Interviewer: The target is UPF0235 protein GOHSU_12_00540 from Actinomycetes: MAAAPQQIAVTVKPNSKKGPLVQTGPDGALTVYVREPATEGKANKAVGVLLAEHFGVPKSAVVLVGGATSRLKRFRIR

The starting antibody Fv, numbered sequentially along each chain, is: VH: QVQLQQPGAELVKPGASVKLSCKASGYTSTSYFMHWVKQRPGHGLEWIGEILIAPGLSNYNEKIQKKATLTADKSSSTAFMQLSSLTSEDSAVYYCARWSNGSGLDVWGAGTTVTVSS VL: DILLTQSPAILSVSPGERVSFSCRASQSIYDYLHWYQQRTNGSPRLLIKYASTLESGIPSRFSGSGSGTDFTLSINSVESEDIANYYCQQDFSLPFTFGSGTKLEIK

In silico complex, binder last:
């Protein structure tokens, strides 16, 4: 028995003193704040870690699947 | 009931621009992703890009020449796609479709047929 | 980018026959594969999500199977209303991509 596969798209705010923070909006949309810069994939890695904590899953279960250079990022969670 | 309303047709001249609309109704705001798909006769379906309506952030299909700019008006629940520098290869049906986590592209507009006359 | 290869381009069958549509991915996409029906002059309609889950409101004669790279859509008893093009689509990663489609014809 497995849960349906899940992908989410989130808004990412890199270089943010608010980070690390996952903020749930009024419509359930997620905004993820990280202190890491947007360059060299540092923000992407940090966002993945925060999403893993937020969903209570192993870090390896959270994989970036789109938007590597965009503030709108798509992750797969399994 | 969720609906995506698109105008049926646009006739435009080569070199011009056109702005296509997709008005969402029937859902109270938990799904703000809008996707755009192009269909030319004989060419199947081609994904153009996506927009998250509230923040106005977009991702585009980077494999194809960028013709589209995606925008949204949150207050009217309307997504827009502007197509620029039109040529006959841009003549197609353009669909908007809703995507939400766990659902795929589950609701589609009726499509707008763009005809670029030359 | 992930290439989805659909075969054959055209299926021609008699009413009541079982038919299967093939979609093959250029890399493993696990079960991130969806099937759509498009009738002439219509919009695409989601039939099957995540390889095998029937979308609400879709007749039970439709089913999907497969994972990884090889996927199958089946209609266990074809009806005349099933005349359409059928597309597979992946949302495993951006950009989303579609197969080239298989047209179903009734003899």
């Amino acid at each position: 028995m497995a849960a349906a596969p899940q992908q989410i798209a989130v808004t990412v705010k890199p270089n943010s003193k608010k980070g690390p923070l996952v903020q749930t909006g009024p419509d359930g949309a997620l905004t993820v704040y990280v202190r890491e810069p947007a360059t060299e994939g540092k923000a992407n890695k940090a966002v993945g870690v925060l999403l893993a904590e937020h969903f209570g899953v192993p870090k390896s279960a959270v994989v970036l699947v789109g938007g590597a250079t965009s503030r709108l990022k798509r992750f797969r969670i399994r | 009931q969720v609906q995506l309303q698109q105008p049926g047709a646009e006739l435009v001249k080569p070199g011009a621009s056109v702005k296509l609309s997709c008005k969402a109704s029937g859902y109270t705001s938990t799904s703000y992703f809008m996707h755009w798909v192009k269909q030319r006769p004989g060419h199947g379906l081609e994904w153009i890009g996506e927009i998250l309506i509230a923040p106005g952030l977009s991702n585009y299909n980077e494999k194809i020449q960028k013709k589209a700019t995606l925008t949204a008006d949150k207050s009217s629940s309307t997504a827009f796609m502007q197509l620029s520098s039109l040529t006959s290869e841009d003549s197609a049906v353009y669909y908007c479709a809703r995507w939400s986590n766990g659902s795929g592209l589950d609701v589609w507009g009726a499509g707008t047929t763009v005809t670029v006359s030359s | 980018d992930i290439l989805l290869t659909q075969s054959p381009a055209i299926l021609s069958v008699s009413p009541g026959e079982r038919v299967s549509f093939s979609c093959r991915a250029s890399q493993s996409i696990y079960d991130y594969l969806h099937w759509y029906q498009q009738r002439t002059n219509g919009s695409p309609r989601l039939l099957i999500k995540y390889a095998s889950t029937l979308e609400s409101g879709i007749p039970s004669r439709f089913s999907g199977s497969g994972s990884g790279t090889d996927f199958t859509l089946s209609i266990n008893s074809v009806e005349s209303e099933d005349i359409a093009n059928y597309y597979c689509q992946q949302d495993f990663s951006l950009p989303f991509t579609f197969g080239s489609g298989t047209k179903l014809e009734i003899k």

Designer: All structures and binding effects here are computed, and would need experiments to confirm them.

Interviewer: The first candidate has heavy L52R, S58R and N59D with light F92A. What do the original residues touch?

Designer: Heavy Leu52 rests on target Leu72, Ser58 grazes the target, and Asn59 hydrogen-bonds to target Ser70 and Leu72. Light Phe92 contacts target Arg76. Predicted affinity falls sharply, and no reliable pose emerges to show why.

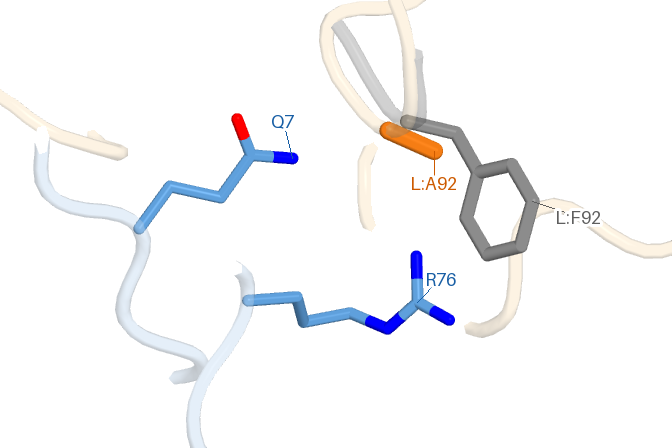
Light F92A overlaid on the earlier pose near target Gln7 and Arg76, with the old side chain gray, the new orange and target residues blue. The close-ups each come from a single predicted structure, whose polar contacts are dashed; only those that persist from model to model count as bonds in the text.

Interviewer: What about heavy F33I, L52Y and S58A?

Designer: Heavy Phe33 covers target Ala9 and Leu72, Leu52 shares the latter, and Ser58 is peripheral. This candidate is expected to be a much stronger binder and becomes the reference. Heavy Ile33 keeps only target Ala9, while heavy Tyr52 lies against target Leu72. Relocating the aromatic ring may suit this hydrophobic patch, though no mutation is isolated.

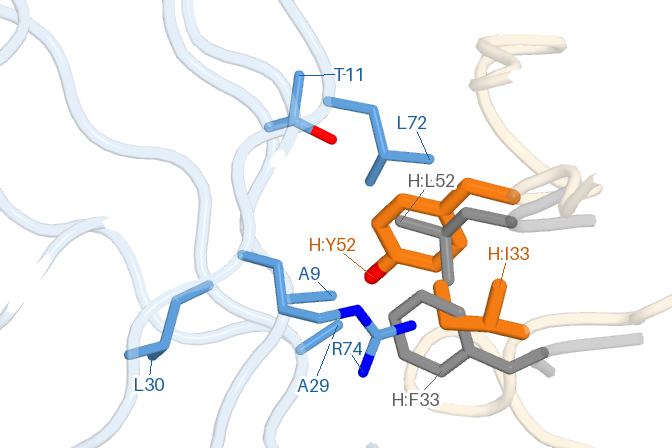
Heavy F33I and L52Y near target Ala9, Ala29 and Leu72.

Interviewer: And heavy S29Y and N101L with light Y32W and F92L?

Designer: Heavy Ser29 skims target Asp27, and heavy Asn101 meets target Ile8. Both light residues touch target Arg76, with Tyr32 also bonding to target Gln6's backbone. The calculation strongly disfavors the set, without a dependable pose to interpret.

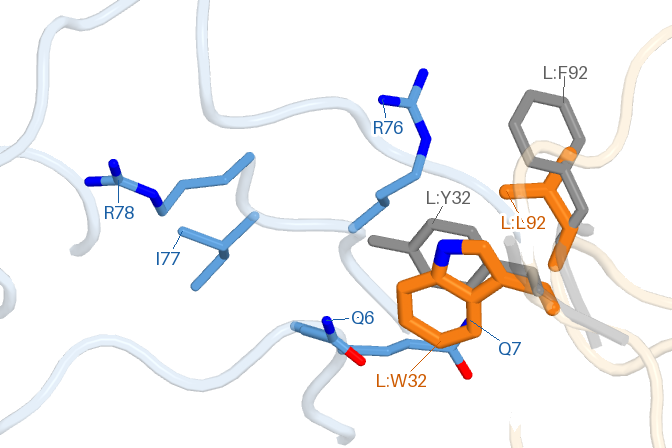
Light Y32W and F92L near target Gln6 and Arg76.

Interviewer: How do heavy S31R and N101E fare?

Designer: Heavy Ser31 bonds to target Asp27's backbone and touches Ala29, while heavy Asn101 contacts target Ile8. Predicted affinity is essentially unchanged, so the reference stays. Heavy Arg31 keeps the backbone bond and Glu101 shifts to target Pro5, perhaps an even trade.

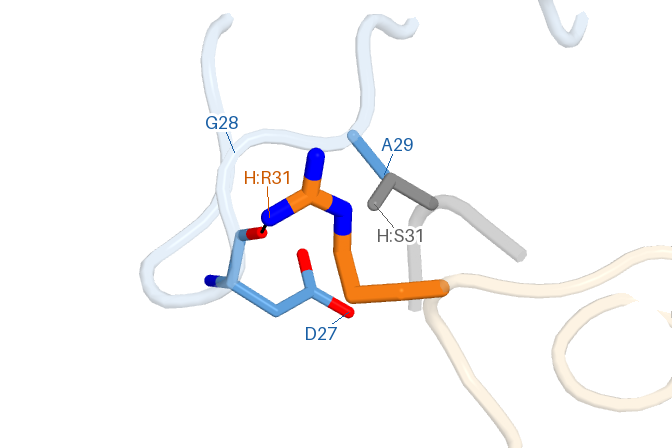
Heavy S31R beside target Asp27 and Ala29.

Interviewer: What of heavy T30H with light Y30W, D31T and Y50F?

Designer: Heavy Thr30's backbone bonds to target Asp27. Light Tyr30 leans on target Arg78, and light Tyr50 on target Gln6, which light Asp31 grazes. The candidate is predicted to bind more weakly. Light Trp30 adds target Arg76, but the Asp27 bond and Gln6 packing fade, which may outweigh that gain.

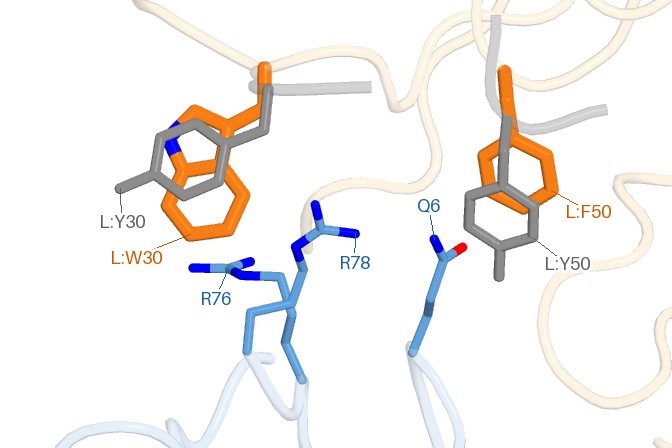
Light Y30W and Y50F with target Gln6, Arg76 and Arg78.

Interviewer: Take heavy T28R, I33F and L57T with light S93A.

Designer: Heavy Leu57 spans target Thr11, Arg71 and Leu72, and heavy Ile33 covers target Ala9; the other two hardly touch. Predicted affinity falls steeply. Heavy Phe33 regains target Leu72, but heavy Thr57 offers only a hydrogen bond to target Thr11, possibly a poor substitute for leucine's broad packing.

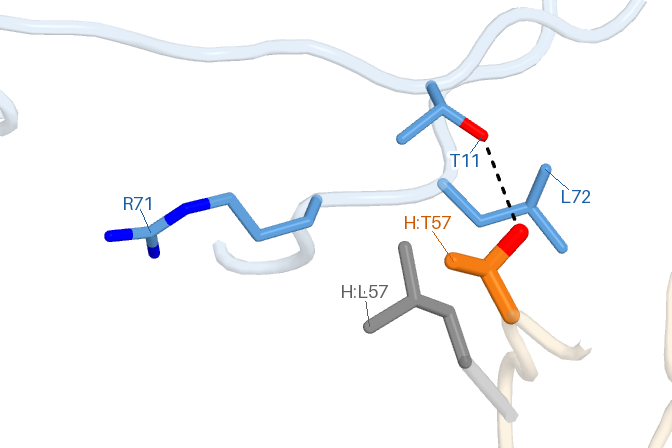
Heavy L57T against target Thr11, Arg71 and Leu72.

Interviewer: Suppose heavy S31R comes with light Y50Q?

Designer: Heavy Ser31 contacts target Asp27 and Ala29, and light Tyr50 contacts target Gln6. The pair is expected to reduce affinity. Light Gln50 hydrogen-bonds to Gln6, but light Tyr32 loses its bond to that residue's backbone, which may be part of the cost.

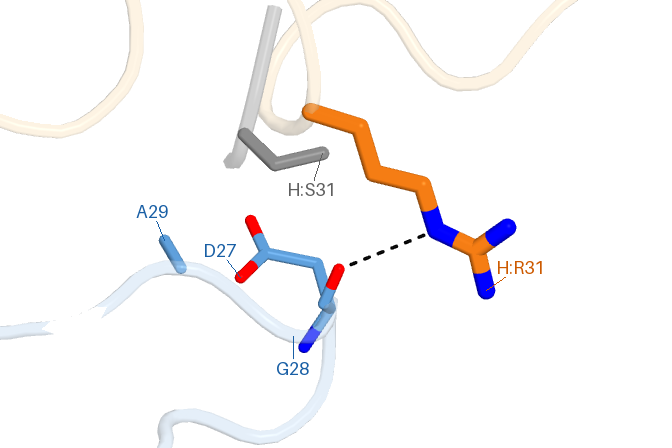
Heavy S31R near target Asp27, Gly28 and Ala29.

Interviewer: And those two plus light Y30E?

Designer: That also replaces the light Tyr30 ring lying on target Arg78. This too is expected to be a weaker binder than the reference. Light Glu30 forms a salt bridge with Arg78, apparently too little when light Tyr32 and heavy Arg31 both lack their bonds to the target backbone.

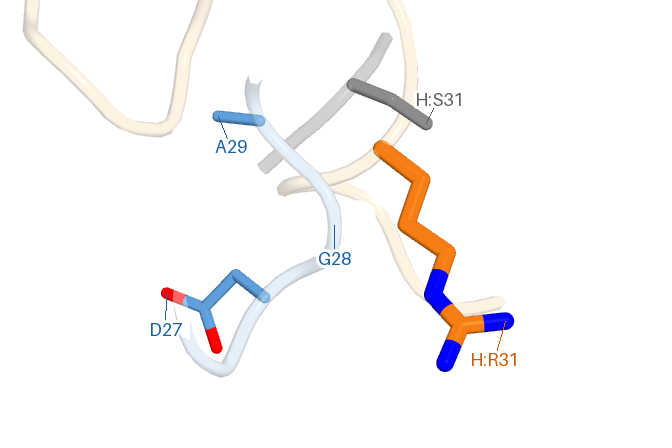
Heavy S31R with target Asp27 through Ala29.

Interviewer: What happens with light D31S, L94D and F96Y?

Designer: Light Asp31 is marginal. Light Leu94 and Phe96 flank target Arg74, and the leucine also touches target Gly66 and pairs backbones with Val65. Binding is predicted to be far weaker. Light Asp94 and Tyr96 add hydrogen bonds, to target Gly67 and Arg74 respectively, but leucine's packing on Arg74 goes, as does light Tyr32's hold on target Gln6. Nonpolar cover may matter more here than extra bonds.

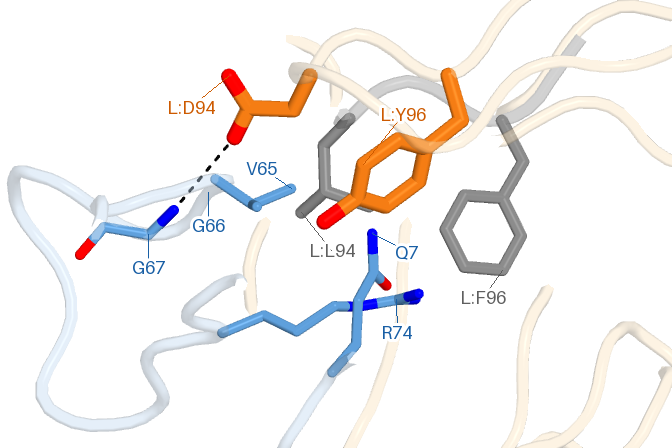
Light L94D and F96Y around target Val65, Gly67 and Arg74.

Interviewer: Consider heavy S31M, E50D and L57F with light D31T.

Designer: Heavy Glu50 forms a salt bridge with target Arg74 and, like heavy Leu57, touches target Leu72. Heavy Ser31 bonds to target Asp27, and light Asp31 brushes target Gln6. The set is heavily disfavored by the calculation. The pose is uncertain, so it is only a guess that the shorter aspartate cannot reach Arg74.

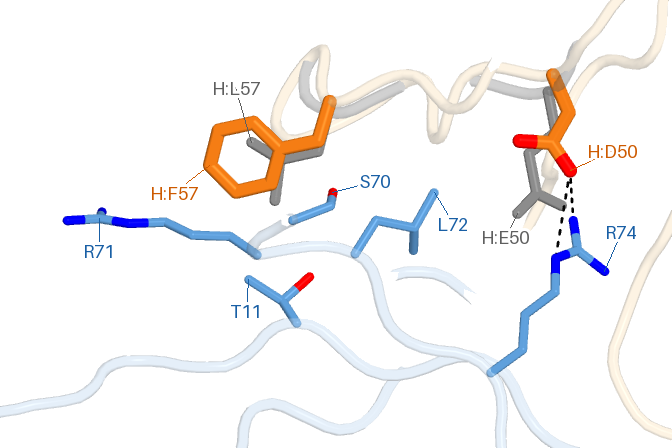
Heavy L57F and E50D near target Thr11, Leu72 and Arg74.

Interviewer: How about heavy L57R and G102L with light D91I and S93D?

Designer: Heavy Leu57 covers the patch around target Leu72, and light Asp91's backbone bonds to target Gln7; the others make glancing contact. Predicted affinity falls a long way. No trustworthy pose results, though a charge may fit that patch poorly.

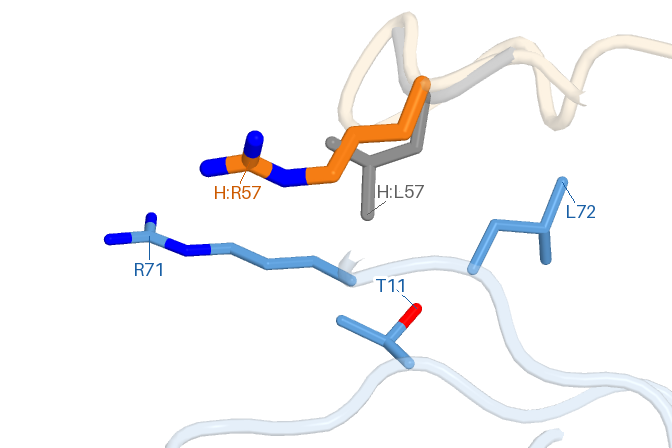
Heavy L57R overlaid on the earlier pose by target Thr11, Arg71 and Leu72.

Interviewer: And heavy N101D with light Y30E?

Designer: Heavy Asn101 touches target Ile8, and light Tyr30 touches target Arg78. This candidate is predicted to bind more tightly and becomes the reference. Heavy Asp101 lies along target Pro5 to Gln7, bonding to the Gln6 and Gln7 backbone, while light Glu30 pairs with target Arg78. Carboxylates suit both backbone amides and arginine, so either mutation could contribute.

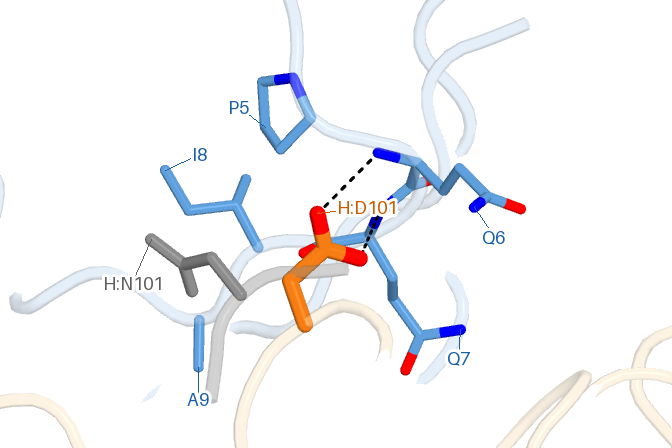
Heavy N101D along target Pro5 through Ala9.

Interviewer: What do heavy S29F, S31R and D101E with light Y50Q do?

Designer: Heavy Asp101 holds that backbone stretch. Heavy Ser29 has no stable contact, heavy Ser31 grazes target Asp27, and light Tyr50 now only skims target Gln6. Predicted affinity rises, making this the reference. Heavy Glu101 keeps both backbone bonds, light Gln50 bonds to target Gln6, and heavy Tyr52 spreads onto target Ala9 and Ala29. Heavy S31R and light Y50Q are disfavored together in an earlier background, so context probably matters.

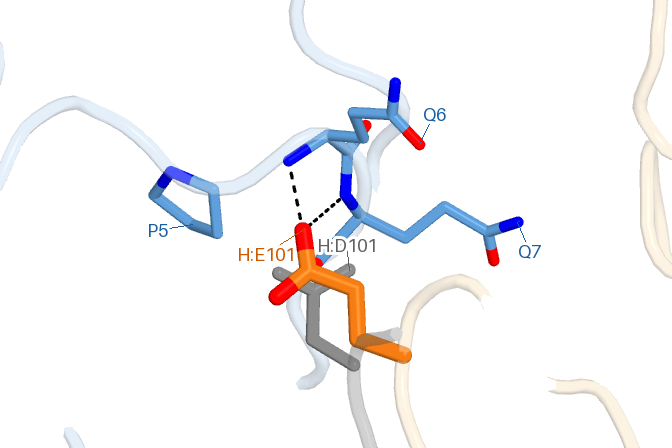
Heavy D101E beside target Pro5, Gln6 and Gln7.

Interviewer: Now heavy Y52F with light F92V and S93I?

Designer: Heavy Tyr52 covers target Ala9, Ala29 and Leu72, while light Phe92 and Ser93 meet target Arg76 and Val65. The mutations are expected to reduce affinity greatly. Heavy Phe52 moves toward target Gln7 and Arg74, heavy Asn59 loses both hydrogen bonds, and light Val92 keeps only its backbone bond, suggesting a shifted fit.

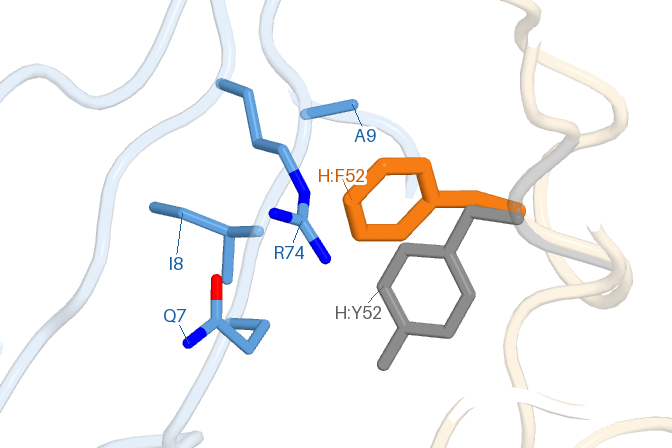
Heavy Y52F near target Gln7, Ala9 and Arg74, with the old binder overlaid on the new pose.

Interviewer: What about light Y32N, D91V and F92L?

Designer: Light Tyr32 touches target Gln7 and Arg76; light Asp91 bonds to the former and Phe92 to the latter, both through backbone. Predicted affinity holds level, and the reference stays. Light Val91 keeps its bond and Leu92 still meets target Arg76. New salt bridges, heavy Glu101 to target Arg74 and light Glu30 to target Arg76, may offset packing lost by light Asn32 and heavy Trp99.

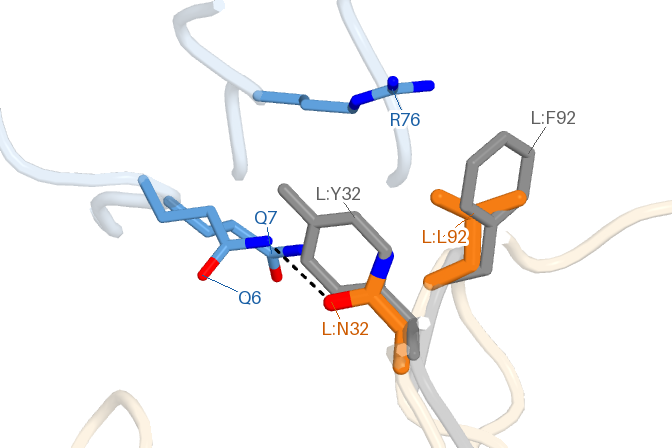
Light F92L and Y32N near target Gln6, Gln7 and Arg76.

Interviewer: And heavy R31S with Y52L?

Designer: Heavy Arg31 scarcely reaches target Asp27, whereas heavy Tyr52 sits on the hydrophobic patch. Restoring the starting residues is expected to give a much weaker binder. There is no reliable pose, but losing the ring is a plausible cause.

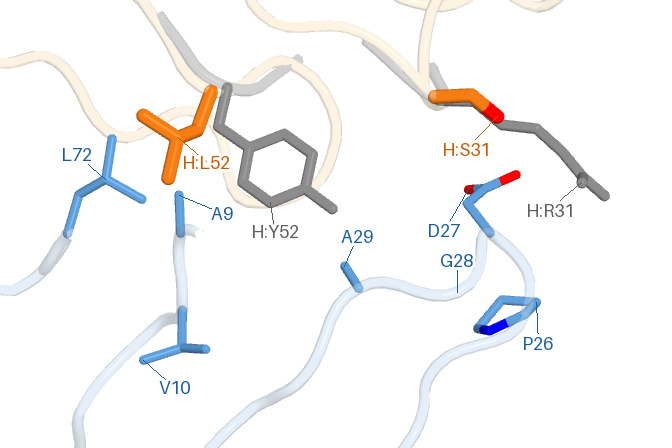
Heavy Y52L and R31S overlaid on the earlier pose near target Ala9, Asp27 and Leu72.

Interviewer: How do heavy W99F and E101N compare?

Designer: Heavy Trp99 lies against target Gln7 and Arg74, and heavy Glu101 bonds to the target's Gln6 and Gln7 backbone. The calculation strongly disfavors the pair. Heavy Phe99 hardly reaches the target and Asn101 has no lasting contact, so both ring size and charge may count.

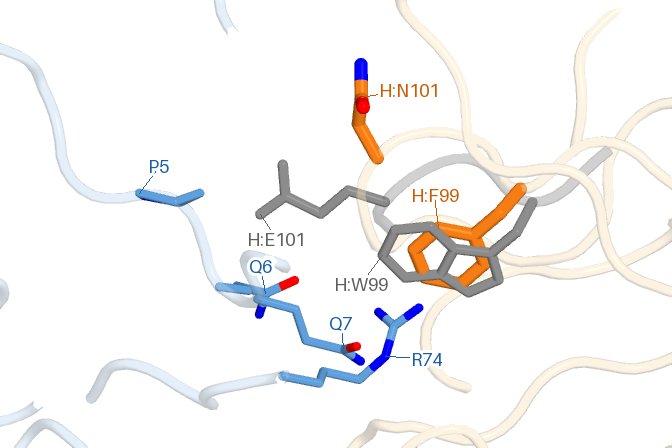
Heavy E101N and W99F with target Gln6, Gln7 and Arg74.

Interviewer: What of heavy Y52I and P55T with light D91Q?

Designer: Heavy Tyr52 covers its patch, heavy Pro55 brushes target Thr11, and light Asp91 bonds to target Gln7. The candidate is predicted to bind far more weakly. Its pose is unresolved, though tyrosine's loss is again a suspect.

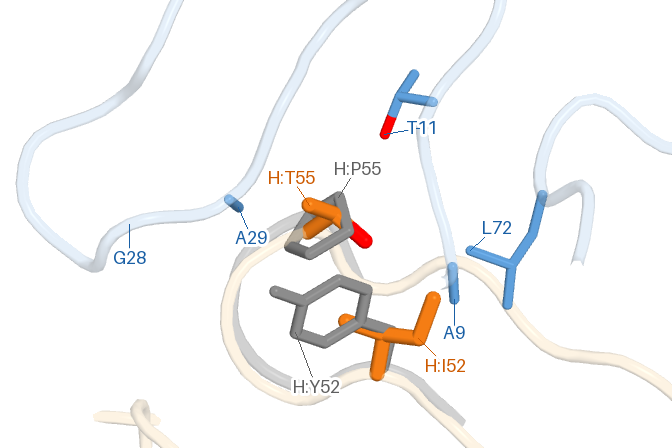
Heavy Y52I and P55T overlaid on the earlier pose near target Ala9, Thr11 and Leu72.

Interviewer: Which design comes out best?

Designer: The one with heavy S29F, S31R, F33I, L52Y, S58A and N101E plus light Y30E and Y50Q. It has a confidently modelled interface and is predicted to bind far more tightly than the start: VH: QVQLQQPGAELVKPGASVKLSCKASGYTFTRYIMHWVKQRPGHGLEWIGEIYIAPGLANYNEKIQKKATLTADKSSSTAFMQLSSLTSEDSAVYYCARWSEGSGLDVWGAGTTVTVSS VL: DILLTQSPAILSVSPGERVSFSCRASQSIEDYLHWYQQRTNGSPRLLIKQASTLESGIPSRFSGSGSGTDFTLSINSVESEDIANYYCQQDFSLPFTFGSGTKLEIK

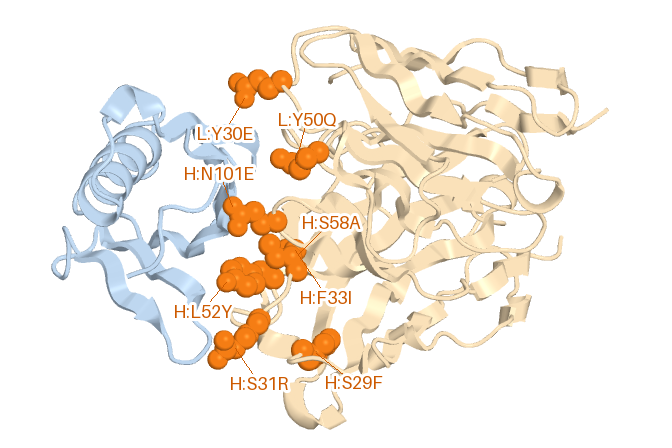
The final complex, target pale blue and binder pale orange, with side chains that differ from the start as orange spheres.

Interviewer: So what does this target want from a binder?

Designer: The predictions favor heavy Tyr52 and Leu57 over the patch around target Ala9 and Leu72, with heavy Asn59 hydrogen-bonding alongside. Around target Arg74, they favor the charge of heavy Glu50 and bulky nonpolar cover from heavy Trp99 and light Leu94 and Phe96. An acidic side chain at heavy 101 can engage the target's Gln6 and Gln7 backbone, while light Gln50 bonds to Gln6 and a sizeable hydrophobic residue at light 92 meets target Arg76.

They disfavor candidates that replace heavy Tyr52 or Leu57, shrink heavy Glu50 or Trp99, or make light 94 and 96 more polar, even when hydrogen bonds are gained. Because every candidate combines mutations, each of these preferences is an inference.